Mutating a nanobody against a TY-Chap central domain-containing protein

The target was a TY-Chap central domain-containing protein from Cyanobacteriota, possibly a single domain of it: MNPPPLPNLHDRVAEILRRSGVPYLEQDGAFFVDRGTTRVTVLLCTWNQYSVVRIYAPVASHFVRVDETLTRFLACENNRVLFGKFSLDMEARCIWFEHALLGDFLDADELLVALESVAAIADEYDEPIAAMSGGERFSD

The starting nanobody, numbered sequentially rather than by an antibody scheme, was: QVQLVESGGGLVQPRGSLRLSCAASGFTSGLNLMSWYRQAPGKEREMVSTIWLGSGSTNYSDSVKGRFTISRDNAKNTVYLHMNSLKPEDTAVYYCNASRPGLSPWGQGTQVTVSS

Backbone model:
């Protein structure tokens, strides 16, 4: 999926981050926001006729072990988190924490709350998930 | 529409060096991770090295630590694998992978052969 040009959404996201005092980097139309040891990506794309903001952070990469302990843990924690989800990406061998927002009516609080949730959860869970999966944390 | 193109493979003597390149095209945003994997005949594909494109943080398998270096050129969406002190056991097809949630394309691979 190539991200289409979405200049109005791009400007809106940049404005929200700037006004909130959130330092960010841009590359290839995506935003990167650091929170502690976690770097969160904000990707602008389309899904059907909707503009979408995808917010995600890596939790573990190159996992070698996908067993009941790991899958049960991810499923149970997905029942507990309010914003976002853990995803098990078998092709990339990566576990992400990610959330998506509609871009057409994006409010500042929607973006900032999602950003904080993704950053905090990814950072909180990276050590135990890397250990369970035999994978590596982003900060490793 | 996303393409990864590896280059730089070849035949090299033991203790020699090679530099592999992986250029990403049509892939413009949200990329978090680029990796090199390798697969020797009769073996499973294994991770060699990875780089987090945002931070530049790198990781290496134990078998290549100290000999291989992954690096990137953000201006060109290109990742390199600098391979030094090559051994016959490094002989494999080397594959580039790039990923973000829901998208994990692979290149077609480049052959590295280290003569014994």
């Amino acid at each position: 999926m190539n991200p289409p040009p979405l200049p109005n959404l791009h400007d809106r996201v940049a404005e929200i981050l700037r006004r909130s005092g959130v330092p960010y980097l841009e590359q290839d139309g995506a935003f990167f926001v650091d929170r502690g040891t976690t770097r969160v990506t904000v990707l602008l794309c389309t899904w059907n006729q909707y503009s979408v903001v995808r917010i995600y952070a890596p939790v573990a990469s190159h996992f070698v072990r996908v067993d009941e302990t790991l899958t049960r843990f991810l499923a149970c924690e997905n029942n507990r988190v309010l914003f976002g989800k853990f995803s098990l990406d078998m092709e990339a061998r990566c576990i992400w924490f990610e959330h998506a927002l509609l871009g057409d009516f994006l409010d500042a609080d929607e973006l900032l709350v999602a950003l904080e949730s993704v950053a905090a959860i990814a950072d909180e869970y990276d050590e135990p998930i890397a250990a369970m999966s035999g994978g590596e944390r982003f900060s490793d | 529409q996303v393409q990864l193109v590896e280059s730089g493979g070849g035949l090299v003597q033991p203790r020699g060096s090679l530099r592999l390149s992986c250029a990403a095209s049509g892939f413009t945003s949200g990329l978090n991770l680029m990796s090199w994997y390798r697969q020797a005949p009769g073996k499973e594909r294994e991770m060699v090295s990875t780089i987090w494109l945002g931070s530049g943080s790198t990781n290496y398998s134990d078998s290549v630590k100290g000999r291989f270096t992954i690096s990137r050129d953000n201006a060109k969406n290109t990742v390199y694998l600098h391979m030094n002190s090559l051994k016959p056991e490094d002989t494999a097809v080397y594959y580039c992978n790039a990923s973000r949630p829901g998208l994990s394309p692979w290149g077609q691979g480049t052959q590295v052969t280290v003569s014994s």

None of these binders was made or assayed; all structures and outcomes were computed.

1. The first mutation, Gly30→Leu, altered a CDR1 residue whose backbone hydrogen-bonded to target Tyr56. In predicted binding, it made the nanobody far inferior to the incumbent, here the starting design. No reliable pose emerged. Possibly the site lacked room for a side chain, or the loop needed a backbone shape that only glycine adopts easily.

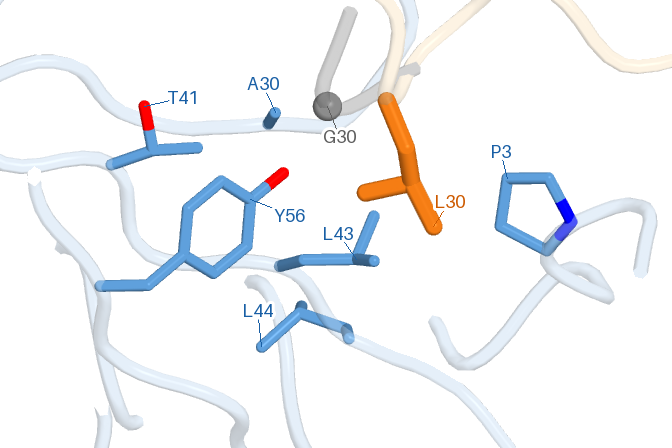
Gly30→Leu is overlaid on the earlier pose, with the old residue gray, the new one orange and target residues, including Leu43 and Tyr56, blue. The close-ups each come from a single predicted structure, whose polar contacts are dashed; the discussion ignores those that don't recur across predictions.

2. This step combined Phe27→Tyr in CDR1 with Arg100→Tyr and Ser104→Ala in CDR3. Phe27 had grazed target Asn2, Arg100 had lain against target Leu43 and Tyr56 near the like-charged Arg54, and Ser104 had touched target Glu91. With these mutations, the complex was expected to be much less stable. The binder could not be placed confidently, so any benefit from removing the charge repulsion was apparently outweighed.

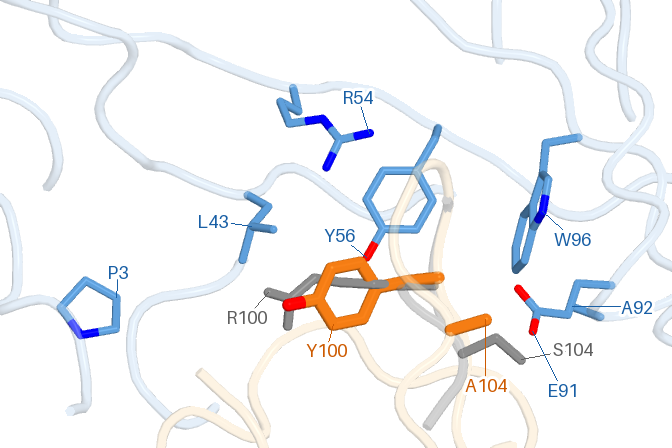
Arg100→Tyr and Ser104→Ala appear with target Leu43, Arg54, Tyr56 and Glu91.

3. Ser35→Asp in CDR1, Gly56→Lys in CDR2 and Ser99→Ala in CDR3 came together. Ser35 had brushed target His62, Gly56 had no steady partner, and Ser99 had skimmed target Ala92 and Trp96. The variant's predicted affinity rose far above the incumbent's, and all three mutations were kept. Asp35 packed against target His62 and hydrogen-bonded to it, while framework Tyr37 gained a hydrogen bond to target Arg93 amid other contact changes. Lys56 and Ala99 added no contacts, making the carboxylate–histidine pairing the likeliest cause, though this step did not isolate it.

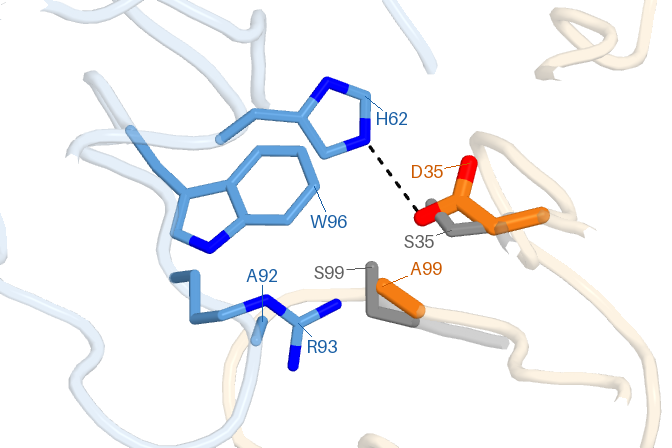
Ser99→Ala and Ser35→Asp appear with target His62, Ala92, Arg93 and Trp96.

4. Leu33→Phe enlarged a CDR1 residue that had only just reached target His62 and Trp96. In modelled binding, it made the nanobody superior to the incumbent, and it was carried forward. Phe33 rested against target Ser61, His62, Cys94 and Trp96, although binder Ser55 loosened from target Arg39. The aromatic ring probably filled space that leucine had left open.

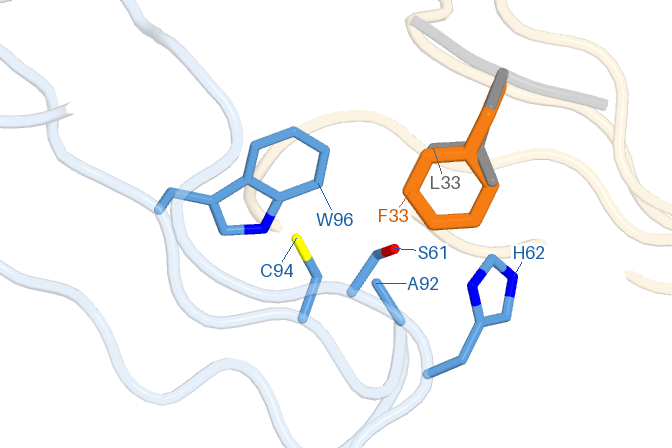
Leu33→Phe is shown among target Ser61, His62, Cys94 and Trp96.

5. Leu31→Gln, Ser55→Arg and Pro101→Ser changed CDR1, CDR2 and CDR3, respectively. Leu31 had lightly touched target Phe32 and Tyr56, and Ser55 target Arg39 and Phe138. Pro101 had packed against target Tyr56 and Trp96, its backbone hydrogen-bonded to target Arg54. The resulting complex was predicted to be far less stable, and no dependable pose was found. Losing the proline's packing or placing a positive charge near target Arg39 could each have contributed.

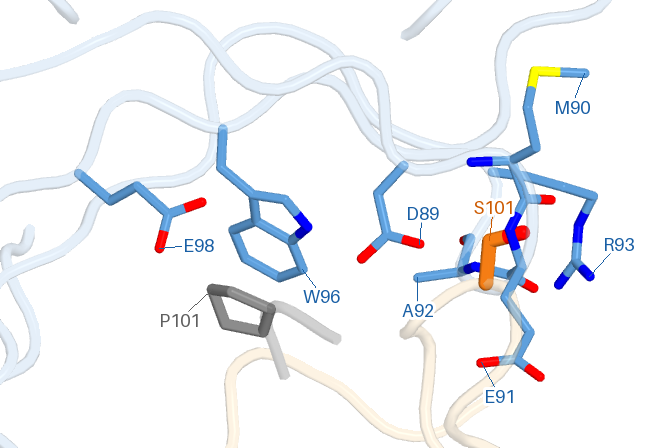
Pro101→Ser is overlaid on the earlier pose beside target Asp89, Trp96 and Glu98.

6. Gly54→Ser added a side chain in CDR2, where the backbone had hydrogen-bonded to target Arg39. Computed affinity climbed above the incumbent's, and the variant took its place. Ser54 kept that bond, formed a second to Arg39 and packed against target Phe32. The backbone of binder Leu53 also replaced binder Asn74 as a hydrogen-bond partner of target Gln27. A small hydroxyl-bearing side chain apparently reached the arginine without crowding it.

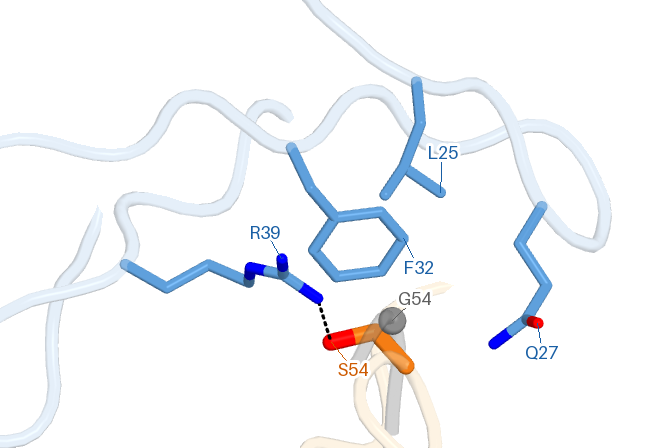
Gly54→Ser appears with target Gln27, Phe32 and Arg39.

7. Ser29→Gly and Phe33→Tyr in CDR1 accompanied Ala99→Gln in CDR3. Ser29 had hydrogen-bonded to the backbone of target Asp28, Phe33 had sat against target His62, Cys94 and Trp96, and Ala99 had grazed target Ala92 and Trp96. For predicted binding, the trio left the nanobody far inferior to the incumbent. Its placement was uncertain. Crowding near target Trp96 and a looser CDR1 were both plausible causes.

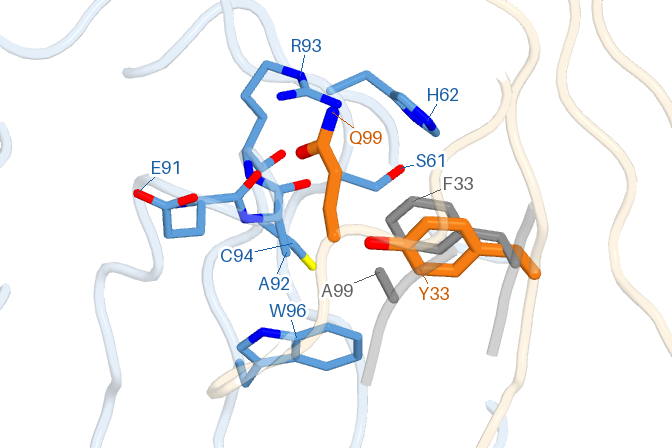
Phe33→Tyr and Ala99→Gln are overlaid on the earlier pose near target His62, Ala92, Cys94 and Trp96.

8. Pro101→Tyr alone replaced the CDR3 proline that contacted target Arg54, Tyr56 and Trp96. Once the binder acquired it, the complex was expected to be much less stable. No convincing pose remained. Proline's compact ring and constrained backbone probably suited this aromatic patch in a way that bulky tyrosine could not.

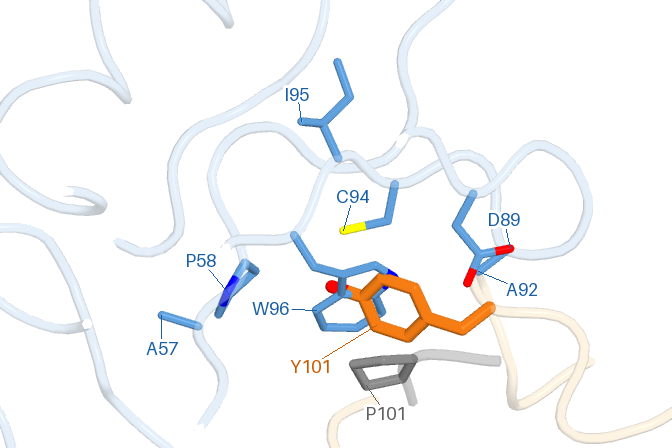
Pro101→Tyr is overlaid on the earlier pose near target Pro58, Asp89 and Trp96.

9. Thr28→Ser and Asn32→Phe in CDR1 joined Ser55→Ala in CDR2. Thr28 had no lasting contact, Asn32 had hydrogen-bonded to target Thr41 and touched target Trp96, and Ser55 had brushed target Arg39 and Phe138. Predicted affinity sank far below the incumbent's. The new phenylalanine met target Arg39, Pro58, Trp96 and Phe138, but the hydrogen bond vanished and binder Trp52 lost its packing against target Pro58 and Ser61. The ring may have displaced a useful neighbor, though the other mutations could not be excluded as causes.

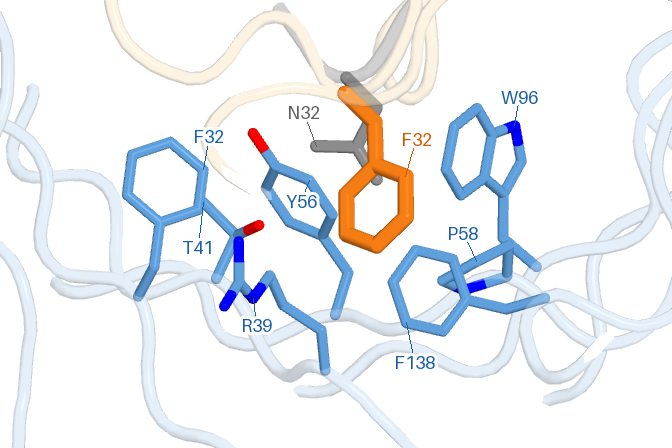
Asn32→Phe appears with target Arg39, Thr41, Pro58, Trp96 and Phe138.

10. Phe27→Ser and Phe33→Leu in CDR1 came with Ser55→Thr in CDR2. Phe27 by now lay against target Asn2, Leu43 and Cys45, Phe33 against target His62, Cys94 and Trp96, and Ser55 loosely against target Arg39 and Phe138. In computed binding, the variant was inferior to the incumbent. Thr55 packed against target Arg39, but Ser27 held no steady contact and Leu33 scarcely reached the target. Given step 4, the return to leucine probably explained at least part of the decline.

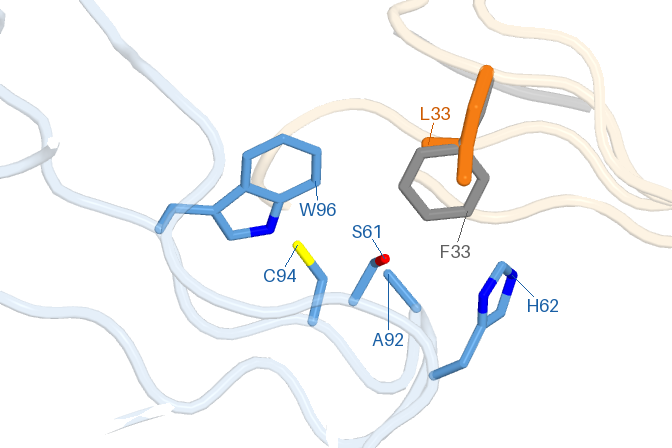
Phe33→Leu is shown among target His62, Cys94 and Trp96.

11. Phe27→Thr removed the CDR1 ring that rested on target Asn2, Leu43 and Cys45. The complex was predicted to be about as stable as before, and the incumbent was retained. Thr27 made no persistent contact, which suggested that the ring's packing had added little overall.

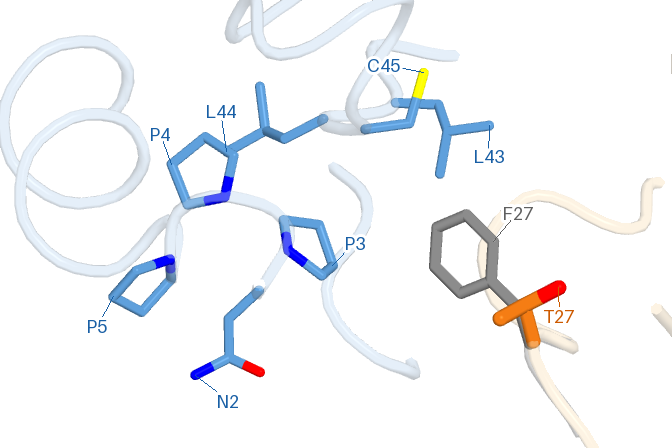
Phe27→Thr appears with target Asn2, Leu43 and Cys45.

12. Asp35→Pro, Trp52→Ile and Arg100→Met altered CDR1, CDR2 and CDR3 in turn. Asp35 had bonded to target His62, Trp52 had covered target Pro58, Ser61 and Phe138, and Arg100 had touched target Tyr56 near target Arg54. Modelled affinity fell far below the incumbent's. The pose shifted: Pro35 had no steady partner, Ile52 met target His62, Glu136 and Phe138, and Met100 made only glancing contacts. Binder Ser29 and Gly30 lost their hydrogen bonds too, perhaps because several anchors had changed at once.

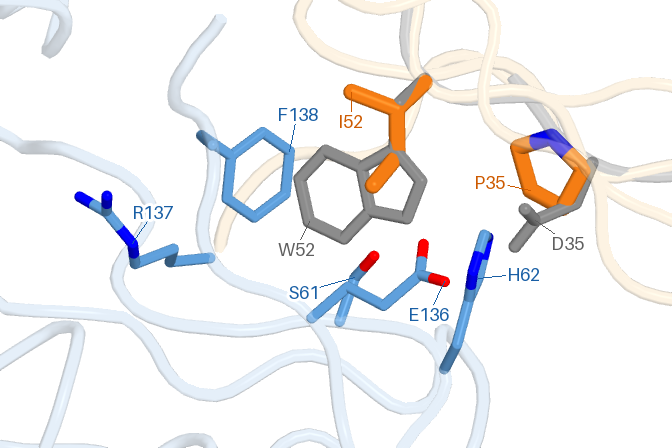
Trp52→Ile and Asp35→Pro appear with target His62, Glu136 and Phe138, the old binder overlaid on the new pose.

13. Ser54→Arg replaced the CDR2 serine that touched target Phe32 and bonded twice to target Arg39. In predicted binding, it made the nanobody far inferior to the incumbent. No trustworthy pose resulted. Where glycine and serine had fitted, arginine was probably too long, and its charge may have repelled target Arg39.

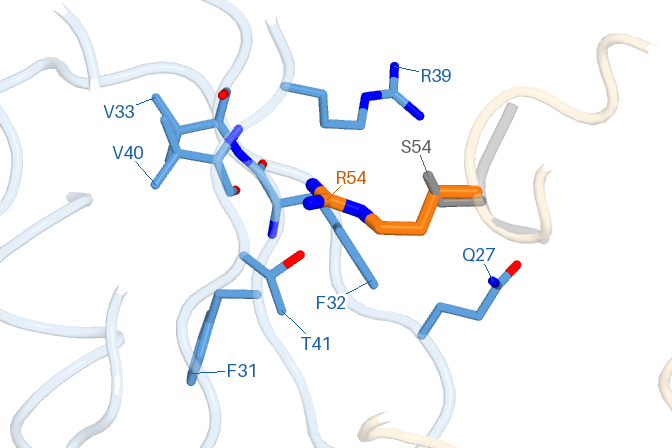
Ser54→Arg is overlaid on the earlier pose beside target Gln27, Phe32 and Arg39.

14. Asp35→Gly removed the CDR1 side chain that hydrogen-bonded to target His62. With this mutation, the complex was expected to be far less stable. Gly35 made no steady contact, and hydrogen bonds from binder Tyr37 to target Arg93 and from binder Gly102 to target Asp89 disappeared. This single change supported the inference that aspartate had driven the gain in step 3.

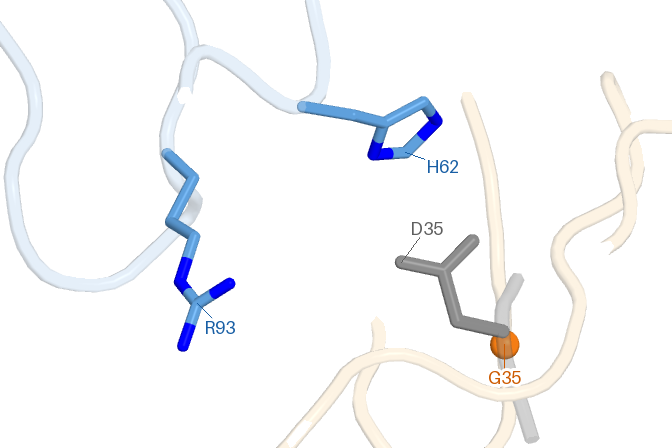
Asp35→Gly appears with target His62 and Arg93.

15. Leu31→Trp in CDR1 was combined with Thr50→Asp and Leu53→Met in CDR2. Leu31 had grazed target Tyr56, Thr50 had hydrogen-bonded to target His62, and the Leu53 backbone to target Gln27. Predicted affinity dropped far below the incumbent's. Trp31 gained nothing, and both bonds were lost, as was that from binder Asn32 to target Thr41. Asp50 still touched target His62 but lay near target Glu136, so charge repulsion may have contributed.

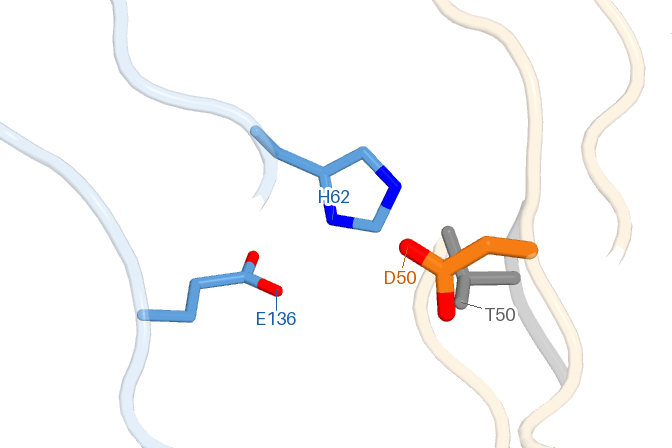
Thr50→Asp appears with target His62 and Glu136.

The best design was the incumbent from step 6, predicted to bind far better than the start. It carried Leu33→Phe, Ser35→Asp, Gly54→Ser, Gly56→Lys and Ser99→Ala: QVQLVESGGGLVQPRGSLRLSCAASGFTSGLNFMDWYRQAPGKEREMVSTIWLSSKSTNYSDSVKGRFTISRDNAKNTVYLHMNSLKPEDTAVYYCNAARPGLSPWGQGTQVTVSS

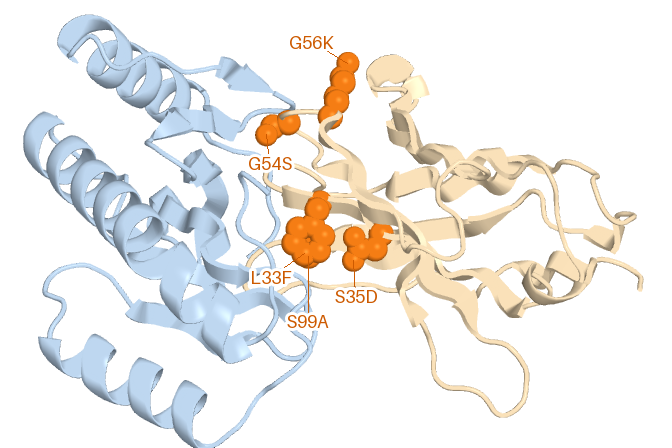
The final complex is shown with the target pale blue, the binder pale orange and side chains that differ from the start as orange spheres.

The predictions favored a binder that surrounded target His62 with a hydrogen-bonding aspartate at position 35 and a phenylalanine at 33, whose ring also reached target Trp96. They favored a small polar serine at 54 beside target Arg39, with glycine at 30 and proline at 101 against target Tyr56. Binder Asn32 and Thr50 supplied hydrogen bonds and Trp52 broad aromatic packing, although these were changed only in combinations. Position 27 did not need its ring. The predictions disfavored bulky replacements at binder positions 30, 54 and 101, removal of Asp35 and, less certainly, a large ring at 32 or a negative charge near target Glu136.